# Substitutions in a minibinder against type III pantothenate kinase

The starting design is a 64-residue minibinder that rests four strands and a loop against a type III pantothenate kinase from an unclassified Candidatus Omnitrophota bacterium.

Starting binder: MIKKLRGMLIKFKGDNYIVVILEGDGKTLAQVSDEDDAPIAMEKIKPGTSKEKAKKIAREMLKQ

Target: MLLAIDIGNTSIHNGIFDKKILKRVFRIPTYSDDLAGDYEAKLKPYLKVIDSVIVTSVVPVALKNVEKAIKKTINRNCIVVGRDVDSGVKNLYKNPGQVGSDRLVNARAAYELYGGACIVVDFGTAITIDIVNEKRQYIGGVIAPGPGISLWALYEKTALLPKVIIKKPKGILGKETKESMLIGIVYGFSSLCDGIVYKLKRRYSRNAKVIVTGGFSKLIGPYCESIDKIDPELTLKGLAIIANSNPVDGCGLVKI

In silico complex, binder last:
């Protein structure tokens, strides 16, 4: 079975695949004091059946810690996208090194699963909106502050605004400050998504499928009017696609 | 600028959450992410707050 690992700034998203089938999903803190212990506990039913590990990371220190924990718990080396294996997406960014491997993994997943040209909206710590074209080329993207950061900024910068837990708003017009803030976050970011997607489609990819992912995708995605699919596990599926593509290359890369 | 980041798993009412302590620029924050990895709550906390105190603060945030 394959262990796919998406290392984020605050949490690590893990998926266990039997070929194309996602069997288990779990999360671990990126900076856990006992990362090996956390993996041993979460992988316990699968410790003897995981034969390959693929990783994407935007956090170099955390990548080293995860590699050590995986070696200790299941005695496997990690295949790292962008280091050991290519995403299979040609990166046309002005400086290709500025695009995190997770964004390219998402682009590959969207391309393969949803029909070529795609716009990927990731509602995470930051909001990212990325375009992959019909030729499987990453042509660029947009970055905005995410819902959590934005709500914190409102709380931090104003003495009158209350602390708010991000959840589904009750209406579209707030009559209390907490509800006004929730409406602004949820309807604001869904409208931001729709507005940017409209502009990008018109100029760069009119027929692109719009795929929404990220930690807020289940909360905010339903309020978006311009999207075709919500896929919260897009990154993990992209890692599995990349891993399964290696055996056909015959280039000496680690087989999955 | 974040200079120190620490994370821990907690359970609350049968669900798993990730608690992160973010330290930097004279500020310390506790962030809680739900089962979907959405950062659902943040609270300013005292610099040098222990992981055990941060877990208690996170549980209080989740009671809201």
């Amino acid at each position: 079975m394959l262990l796919a690992i998406d290392i984020g700034n605050t949490s690590i998203h893990n998926g266990i695949f039997d070929k194309k089938i996602l069997k288990r999903v779990f999360r671990i803190p990126t900076y856990s004091d006992d990362l090996a212990g956390d993996y041993e506990a979460k992988l316990k039913p699968y410790l003897k059946v995981i034969d390959s590990v693929i990783v994407t990371s935007v956090v170099p220190v955390a990548l080293k810690n995860v590699e050590k924990a995986i070696k200790k718990t299941i005695n496997r080396n990690c295949i790292v996208v962008g280091r050991d294996v290519d995403s299979g997406v040609k990166n046309l960014y002005k400086n290709p090194g500025q695009v995190g491997s997770d964004r390219l993994v998402n682009a590959r997943a969207a391309y393969e699963l949803y029909g070529g040209a795609c716009i990927v909206v990731d509602f995470g710590t930051a909001i990212t909106i990325d375009i992959v074209n019909e030729k499987r080329q990453y042509i660029g993207g947009v970055i905005a502050p995410g819902p959590g950061i934005s709500l914190w900024a409102l709380y931090e910068k104003t003495a009158l605004l209350p602390k708010v837990i991000i959840k589904k708003p009750k209406g579209i017009l707030g009559k209390e400050t907490k509800e006004s803030m929730l409406i602004g976050i949820v309807y604001g970011f869904s409208s931001l998504c729709d507005g940017i997607v409209y502009k990008l489609k018109r100029r760069y990819s009119r027929n692109a499928k719009v795929i929404v992912t990220g930690g807020f995708s289940k909360l905010i995605g339903p309020y978006c009017e311009s999207i075709d699919k919500i896929d919260p596990e897009l990154t993990l599926k992209g890692l599995a696609i990349i891993a399964n593509s290696n055996p056909v290359d015959g280039c000496g890369l680690v087989k999955i | 600028m974040i200079k120190k980041l620490r994370g821990m798993l907690i359970k609350f009412k049968g669900d798993n959450y990730i608690v992160v302590i973010l330290e930097g620029d004279g500020k310390t924050l506790a962030q809680v992410s739900d089962e979907d990895d959405a950062p659902i709550a943040m609270e300013k906390i005292k610099p040098g707050t222990s992981k055990e105190k941060a877990k208690k603060i996170a549980r209080e945030m989740l009671k809201q």

The binder's Gly7 and Ile40 form backbone hydrogen bonds with target Tyr31 and Ile166, respectively. An acidic binder loop, Glu35 to Pro39, meets target Ser11, Arg27, Phe216 and Lys218. All structures and outcomes here are computed, with changes in binding judged by scoring predicted interfaces rather than by experiment.

## Trial 1: E35D, A38D and M42V

Binder Glu35 makes a backbone hydrogen bond to target Arg27, Ala38 rests on target Phe216, and Met42 grazes target Trp152 and its surroundings. What follows from two aspartates and a valine?

The predicted effect is negative, and the variant cannot be placed reliably. A charge beside the nonpolar Phe216 ring may be costly, though any of the three substitutions could be responsible.

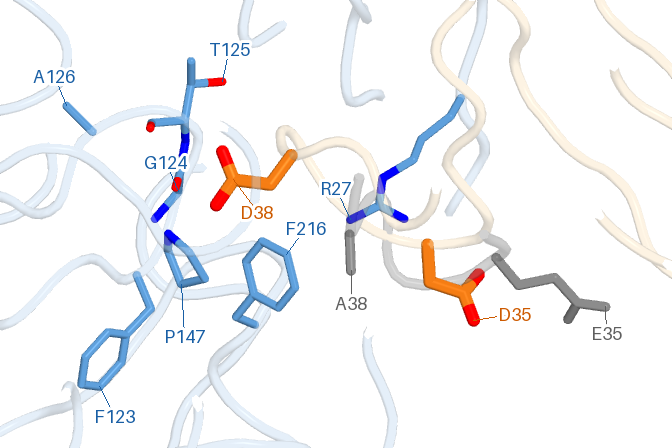
A38D and E35D are laid onto the earlier pose near target Arg27 and Phe216, with old side chains gray, new ones orange and target residues blue. Only one of the repeated predictions is pictured each time, with dashes for its possible hydrogen bonds; the text goes by what most predictions agree on, which may be fewer bonds.

## Trial 2: G7Y, A38N and E43W

Gly7 pairs with target Tyr31, Ala38 touches target Phe216, and Glu43 forms a salt bridge with target Lys163. How do larger side chains fare at all three?

They are computed to be unfavorable, leaving the pose uncertain. Crowding and the loss of a charge pair are both plausible causes.

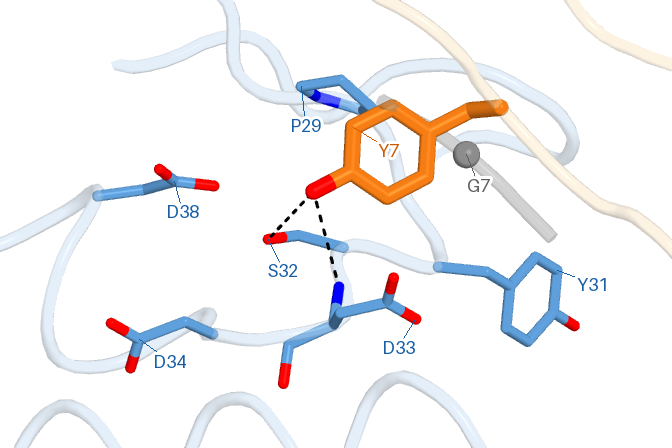
G7Y is shown with target Pro29, Tyr31 and Asp33.

## Trial 3: K44E

Binder Lys44 has no lasting contact with the target. Does reversing its charge matter?

Predicted affinity stays about level, so the starting design remains the current lead. Glu44 only brushes target Tyr155, probably too lightly to count.

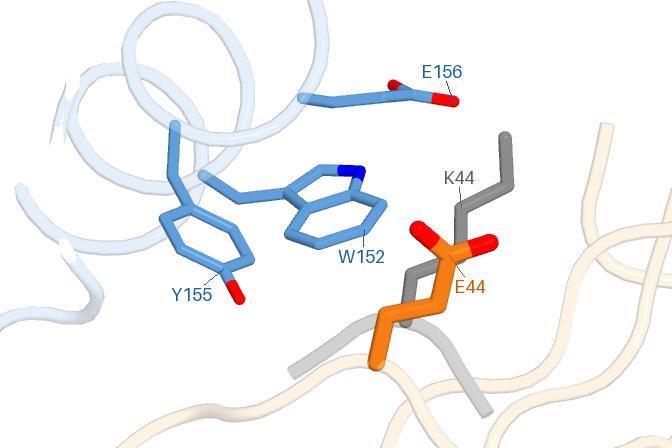
K44E appears beside target Trp152, Tyr155 and Glu156.

## Trial 4: G7L, M8F and L9N

Next to Gly7's bond with target Tyr31, binder Met8 skims target Pro29 and Leu9 leans on it. What happens when this stretch becomes leucine, phenylalanine and asparagine?

The modelled interface deteriorates, with no dependable pose. Bulk in place of glycine may disturb the backbone pairing, but its effect is not isolated.

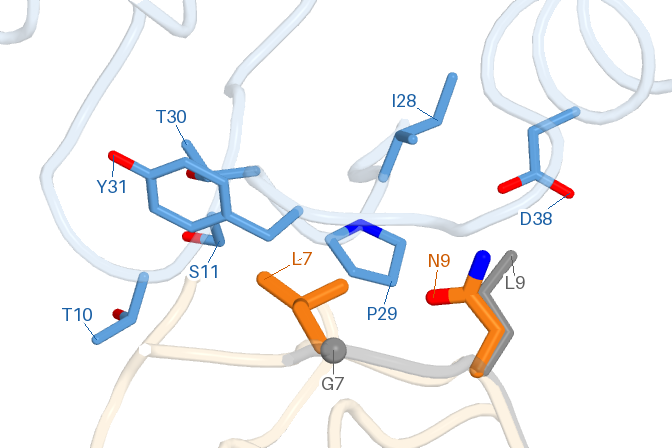
L9N and G7L are laid onto the earlier pose near target Pro29 and Tyr31.

## Trial 5: G24L and S33N

Neither Gly24 nor Ser33 of the binder touches the target steadily. What do longer residues do here?

Predicted affinity rises, and both substitutions enter the current lead. Leu24 lies against target Trp152, while Asn33 hydrogen-bonds to target Thr10. Elsewhere, binder Arg6 gains a salt bridge with target Asp33 and Ile40 settles against target Ile165 and Ile166, although Ile18 leaves target Ile28. Each new side chain seems to reach a chemically suitable partner, but their shares of the gain are unknown.

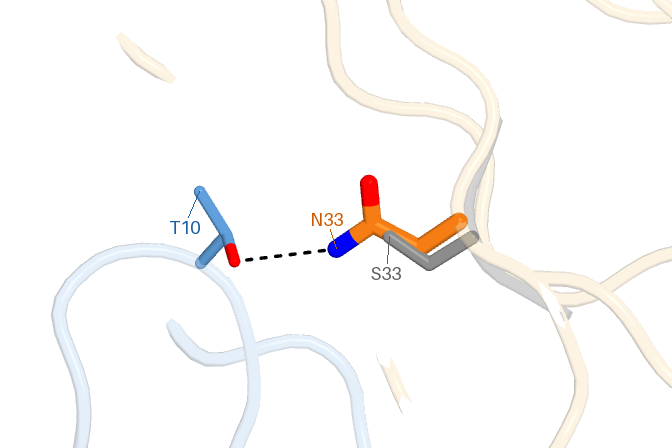
S33N is shown with target Thr10.

## Trial 6: K13E, V20I and K44E

Binder Lys13 has no steady partner, Val20 sits against target Thr10, and Lys44 now grazes target Trp152 and Glu156. How do two charge reversals and an extra carbon compare?

The variant is inferior by the score. Ile20 still meets Thr10, Glu13 remains free, and Glu44 brushes target Lys163. Binder Lys27 loses its packing against Glu156 while binder Asp25 approaches that acid, suggesting repulsion.

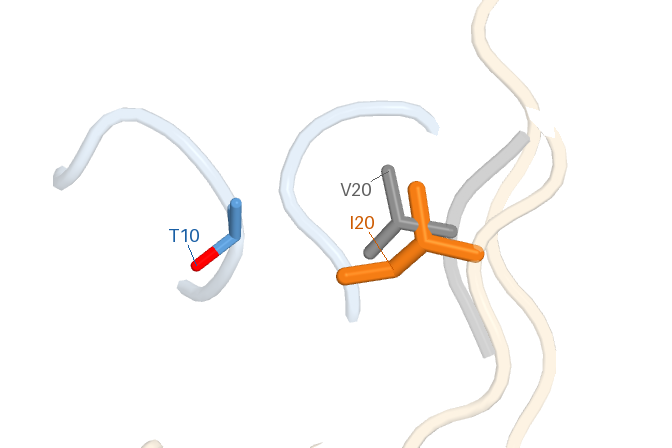
V20I appears next to target Thr10.

## Trial 7: E35I

Glu35 holds target Arg27 through a backbone hydrogen bond. Does the side chain's identity matter?

With isoleucine, predicted affinity falls. The bond survives, so the contacts do not explain the loss.

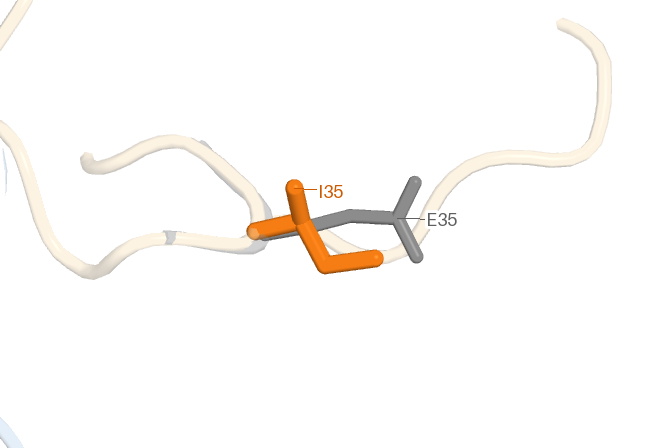
E35I is shown with no target residue close enough to draw.

## Trial 8: V20D

Val20 presses against target Thr10. What does a similarly sized aspartate do beside this polar neighbor?

The predicted effect is strongly negative, and no reliable pose emerges. Stripping water from a carboxylate in a packed site probably costs more than threonine can repay.

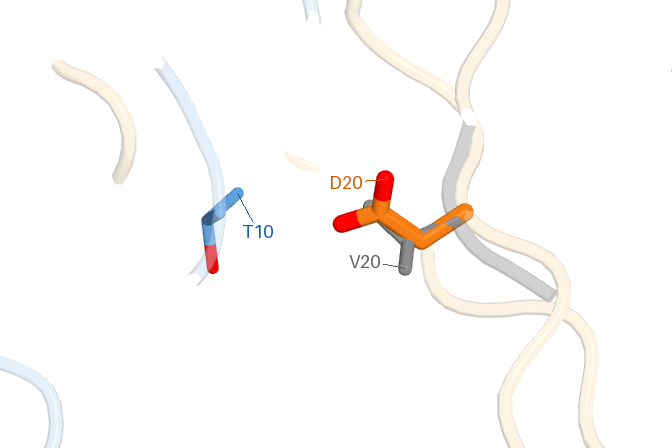
V20D is drawn with target Thr10.

## Trial 9: R6Y and G7L

Arg6 pairs with target Asp33, and Gly7 with the backbone of target Tyr31. How does the strand respond to tyrosine and leucine?

The modelled interface deteriorates sharply, and the binder's placement is uncertain. Every variant replacing Gly7 has lost ground, suggesting limited room there, although each carries other substitutions too.

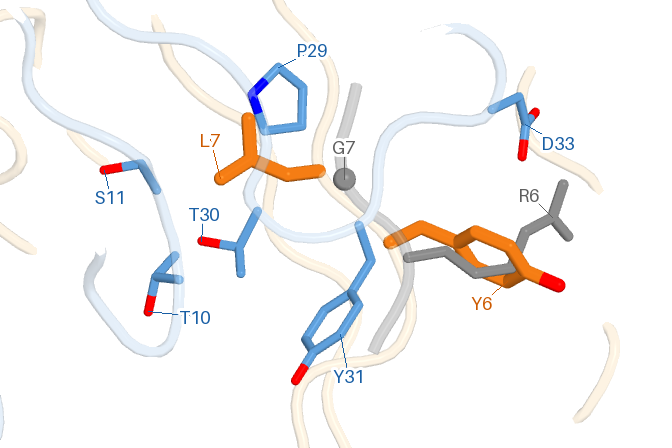
G7L and R6Y appear near target Tyr31 and Asp33.

## Trial 10: D36L and D37H

Binder Asp36 forms a salt bridge with target Lys218, Asp37 hydrogen-bonds to target Ser11, and both contact target Arg27. What if leucine and histidine take their places?

The pair is computed to be highly unfavorable and yields no trustworthy pose. The acids likely complement this positively charged patch.

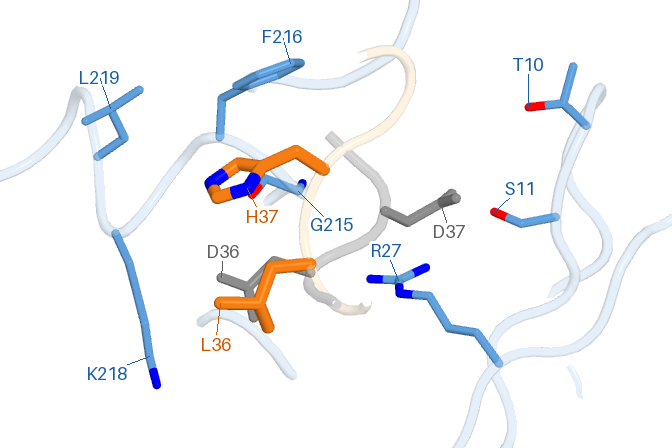
D37H and D36L are shown with target Ser11, Arg27 and Lys218.

## Trial 11: R6H and I18V

Arg6 reaches target Asp33, while Ile18 rests on target Pro29. What comes of shortening both?

Predicted affinity drops. His6 hydrogen-bonds to Asp33 and Val18 keeps Pro29. Binder Lys4 replaces Leu5 against target Tyr31, and Gln64 meets target Ile165. Looser packing or a shifted first strand might account for the decline.

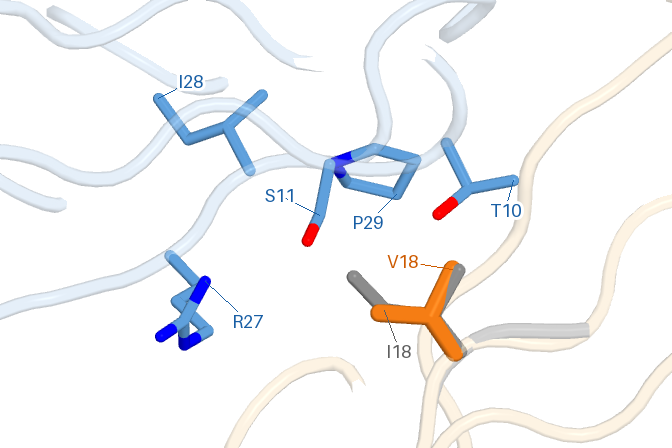
I18V appears beside target Arg27, Ile28 and Pro29.

## Trial 12: D37Y and E43Q

Asp37 contacts target Ser11 and Arg27, and Glu43 pairs with target Lys163. How do uncharged hydrogen-bonding residues perform instead?

The result is far inferior by the score, with no settled pose. Both variants replacing Asp37 fare very poorly, which implicates that residue without isolating it.

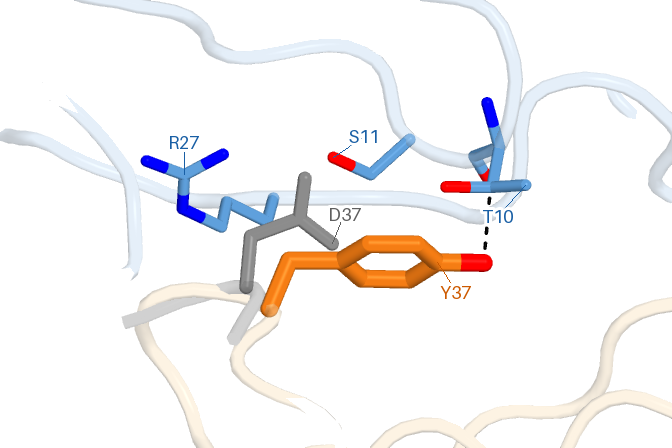
D37Y is drawn with target Thr10, Ser11 and Arg27.

## Trial 13: L9T

Leu9 lies against target Pro29. What does the smaller, more polar threonine change?

The predicted effect is about neutral, and the current lead keeps leucine. Thr9 hardly reaches Pro29, so leucine's contact apparently contributes little.

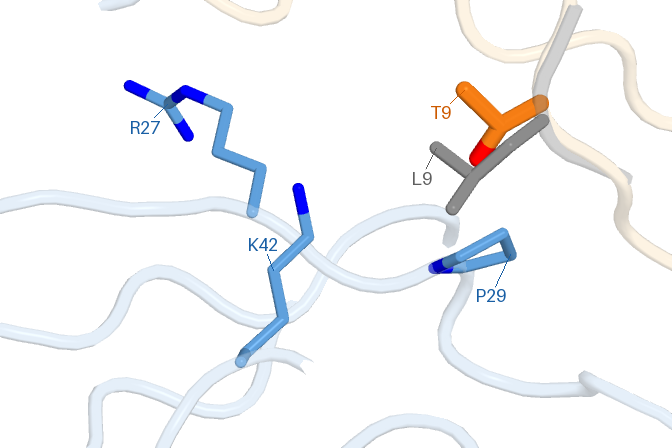
L9T is shown near target Arg27, Pro29 and Lys42.

## Trial 14: L29M, Q31N and N33Q

Binder Leu29 touches target Trp152, while binder Gln31 grazes target Thr10 and Asn33 hydrogen-bonds to it. How do close chemical relatives compare?

Together they are computed to be unfavorable. Met29 and Gln33 keep their partners, but Asn31 has none. Binder Ala38 and Ile40 lose packing against target Gly215 and Ile166, respectively, so the binder may sit less snugly.

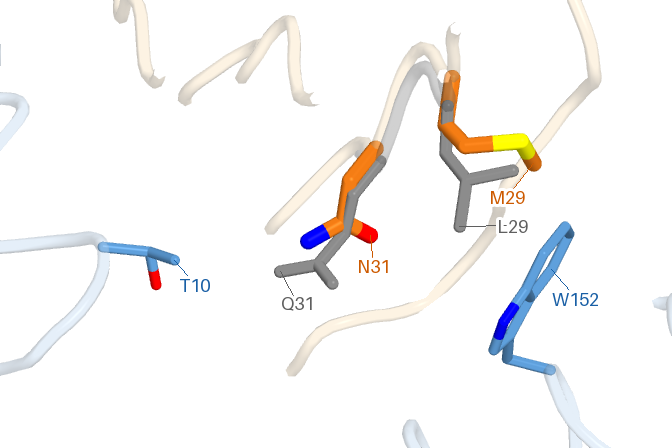
L29M and Q31N appear with target Thr10 and Trp152.

## Trial 15: K4Y, L5N and L9F

Binder Lys4 lacks a steady contact, Leu5 rests on target Tyr31, and Leu9 on target Pro29. What do two aromatic rings and an amide do to this strand?

The modelled interface improves, and all three substitutions join the current lead. Tyr4 lies against target Asn9, Thr10 and Tyr31, and Phe9 spans target Arg27, Ile28, Pro29 and Lys42. Asn5 only skims Tyr31. The broad rings probably help by covering surface their predecessors missed.

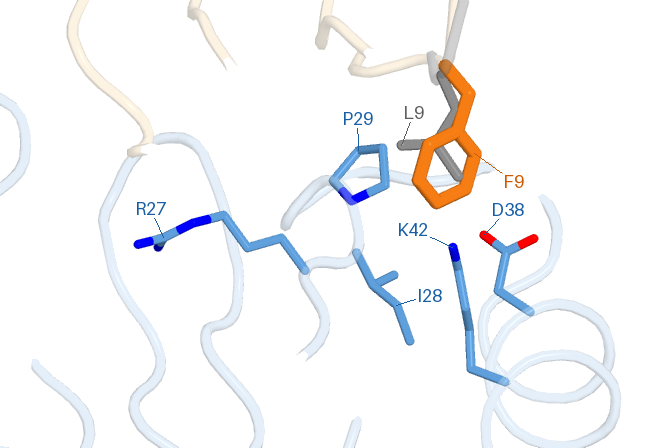
L9F is shown among target Arg27, Ile28, Pro29 and Lys42.

## Trial 16: R6I and P39I

Arg6 forms its salt bridge with target Asp33, and Pro39 sits on target Phe216. What happens with isoleucine at both?

Predicted affinity is essentially unchanged, and neither substitution is kept. Ile6 touches Asp33, while Ile39 moves to target Thr125 and Gly148. The loop's contacts rearrange, with binder Asp37 gaining a salt bridge to target Arg27 but losing a hydrogen bond to target Thr10. Gains and losses may cancel.

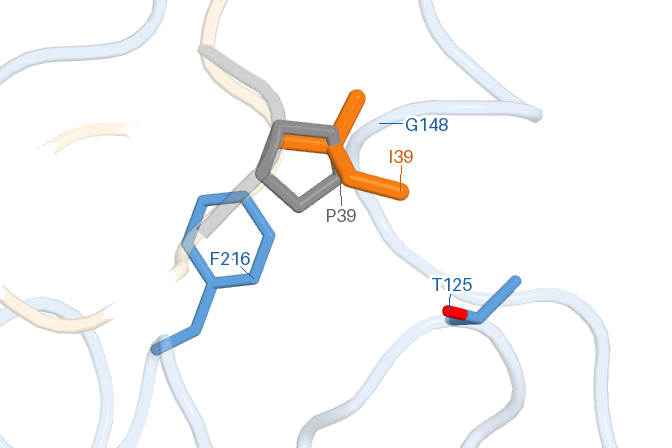
P39I appears near target Thr125, Gly148 and Phe216.

## Trial 17: N5L

Asn5 makes only glancing contact with target Tyr31. Does returning to leucine make a difference?

The predicted effect is positive, and this variant becomes the current lead. Leu5 also just grazes Tyr31, so contacts offer no explanation, though leucine generally suits a strand better. The result suggests that K4Y and L9F together helped despite L5N.

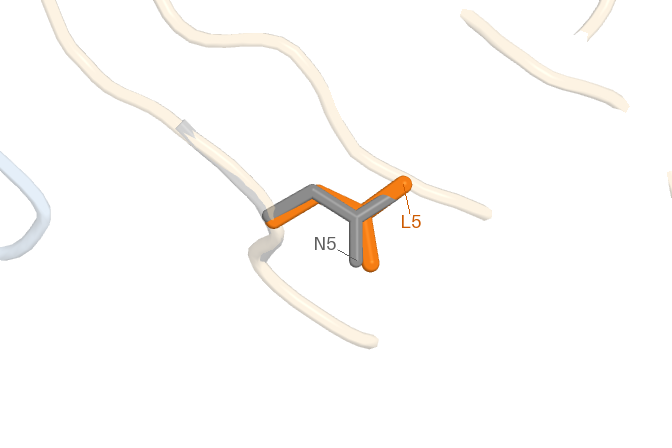
N5L is shown with no target residue near enough to draw.

## What this target wants from a binder

The best design overall comes from trial 17. It carries K4Y, L9F, G24L and S33N and is far superior to the start by the score.

Final binder: MIKYLRGMFIKFKGDNYIVVILELDGKTLAQVNDEDDAPIAMEKIKPGTSKEKAKKIAREMLKQ

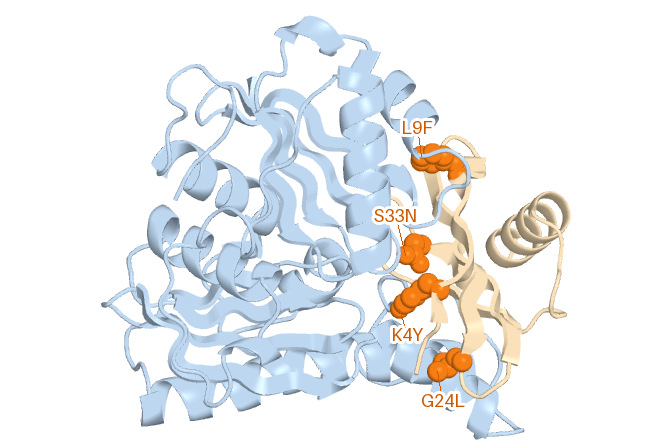
The final complex shows the target in pale blue and the binder in pale orange, with side chains that differ from the start as orange spheres.

The predictions favor broad aromatic coverage from binder Tyr4 and Phe9 around target Tyr31 and Pro29, with leucine at binder position 5. Target Trp152 is met by the binder's nonpolar Leu24, Leu29 and Met42, and target Thr10 by a compact Val20 and a hydrogen-bonding Asn33. Binder Gly7 and Ile40 supply backbone pairing, and a small Ala38 fits against target Phe216. The favored designs also keep acids at binder positions 35, 36, 37 and 43, near target Arg27, Lys218 and Lys163.

The clearest substitution to avoid is V20D, and E35I is also unfavorable alone. With less certainty, because these changes came in groups, the predictions disfavor bulk at binder position 7, polar residues at 38, and removal of the acids at 36, 37 or 43.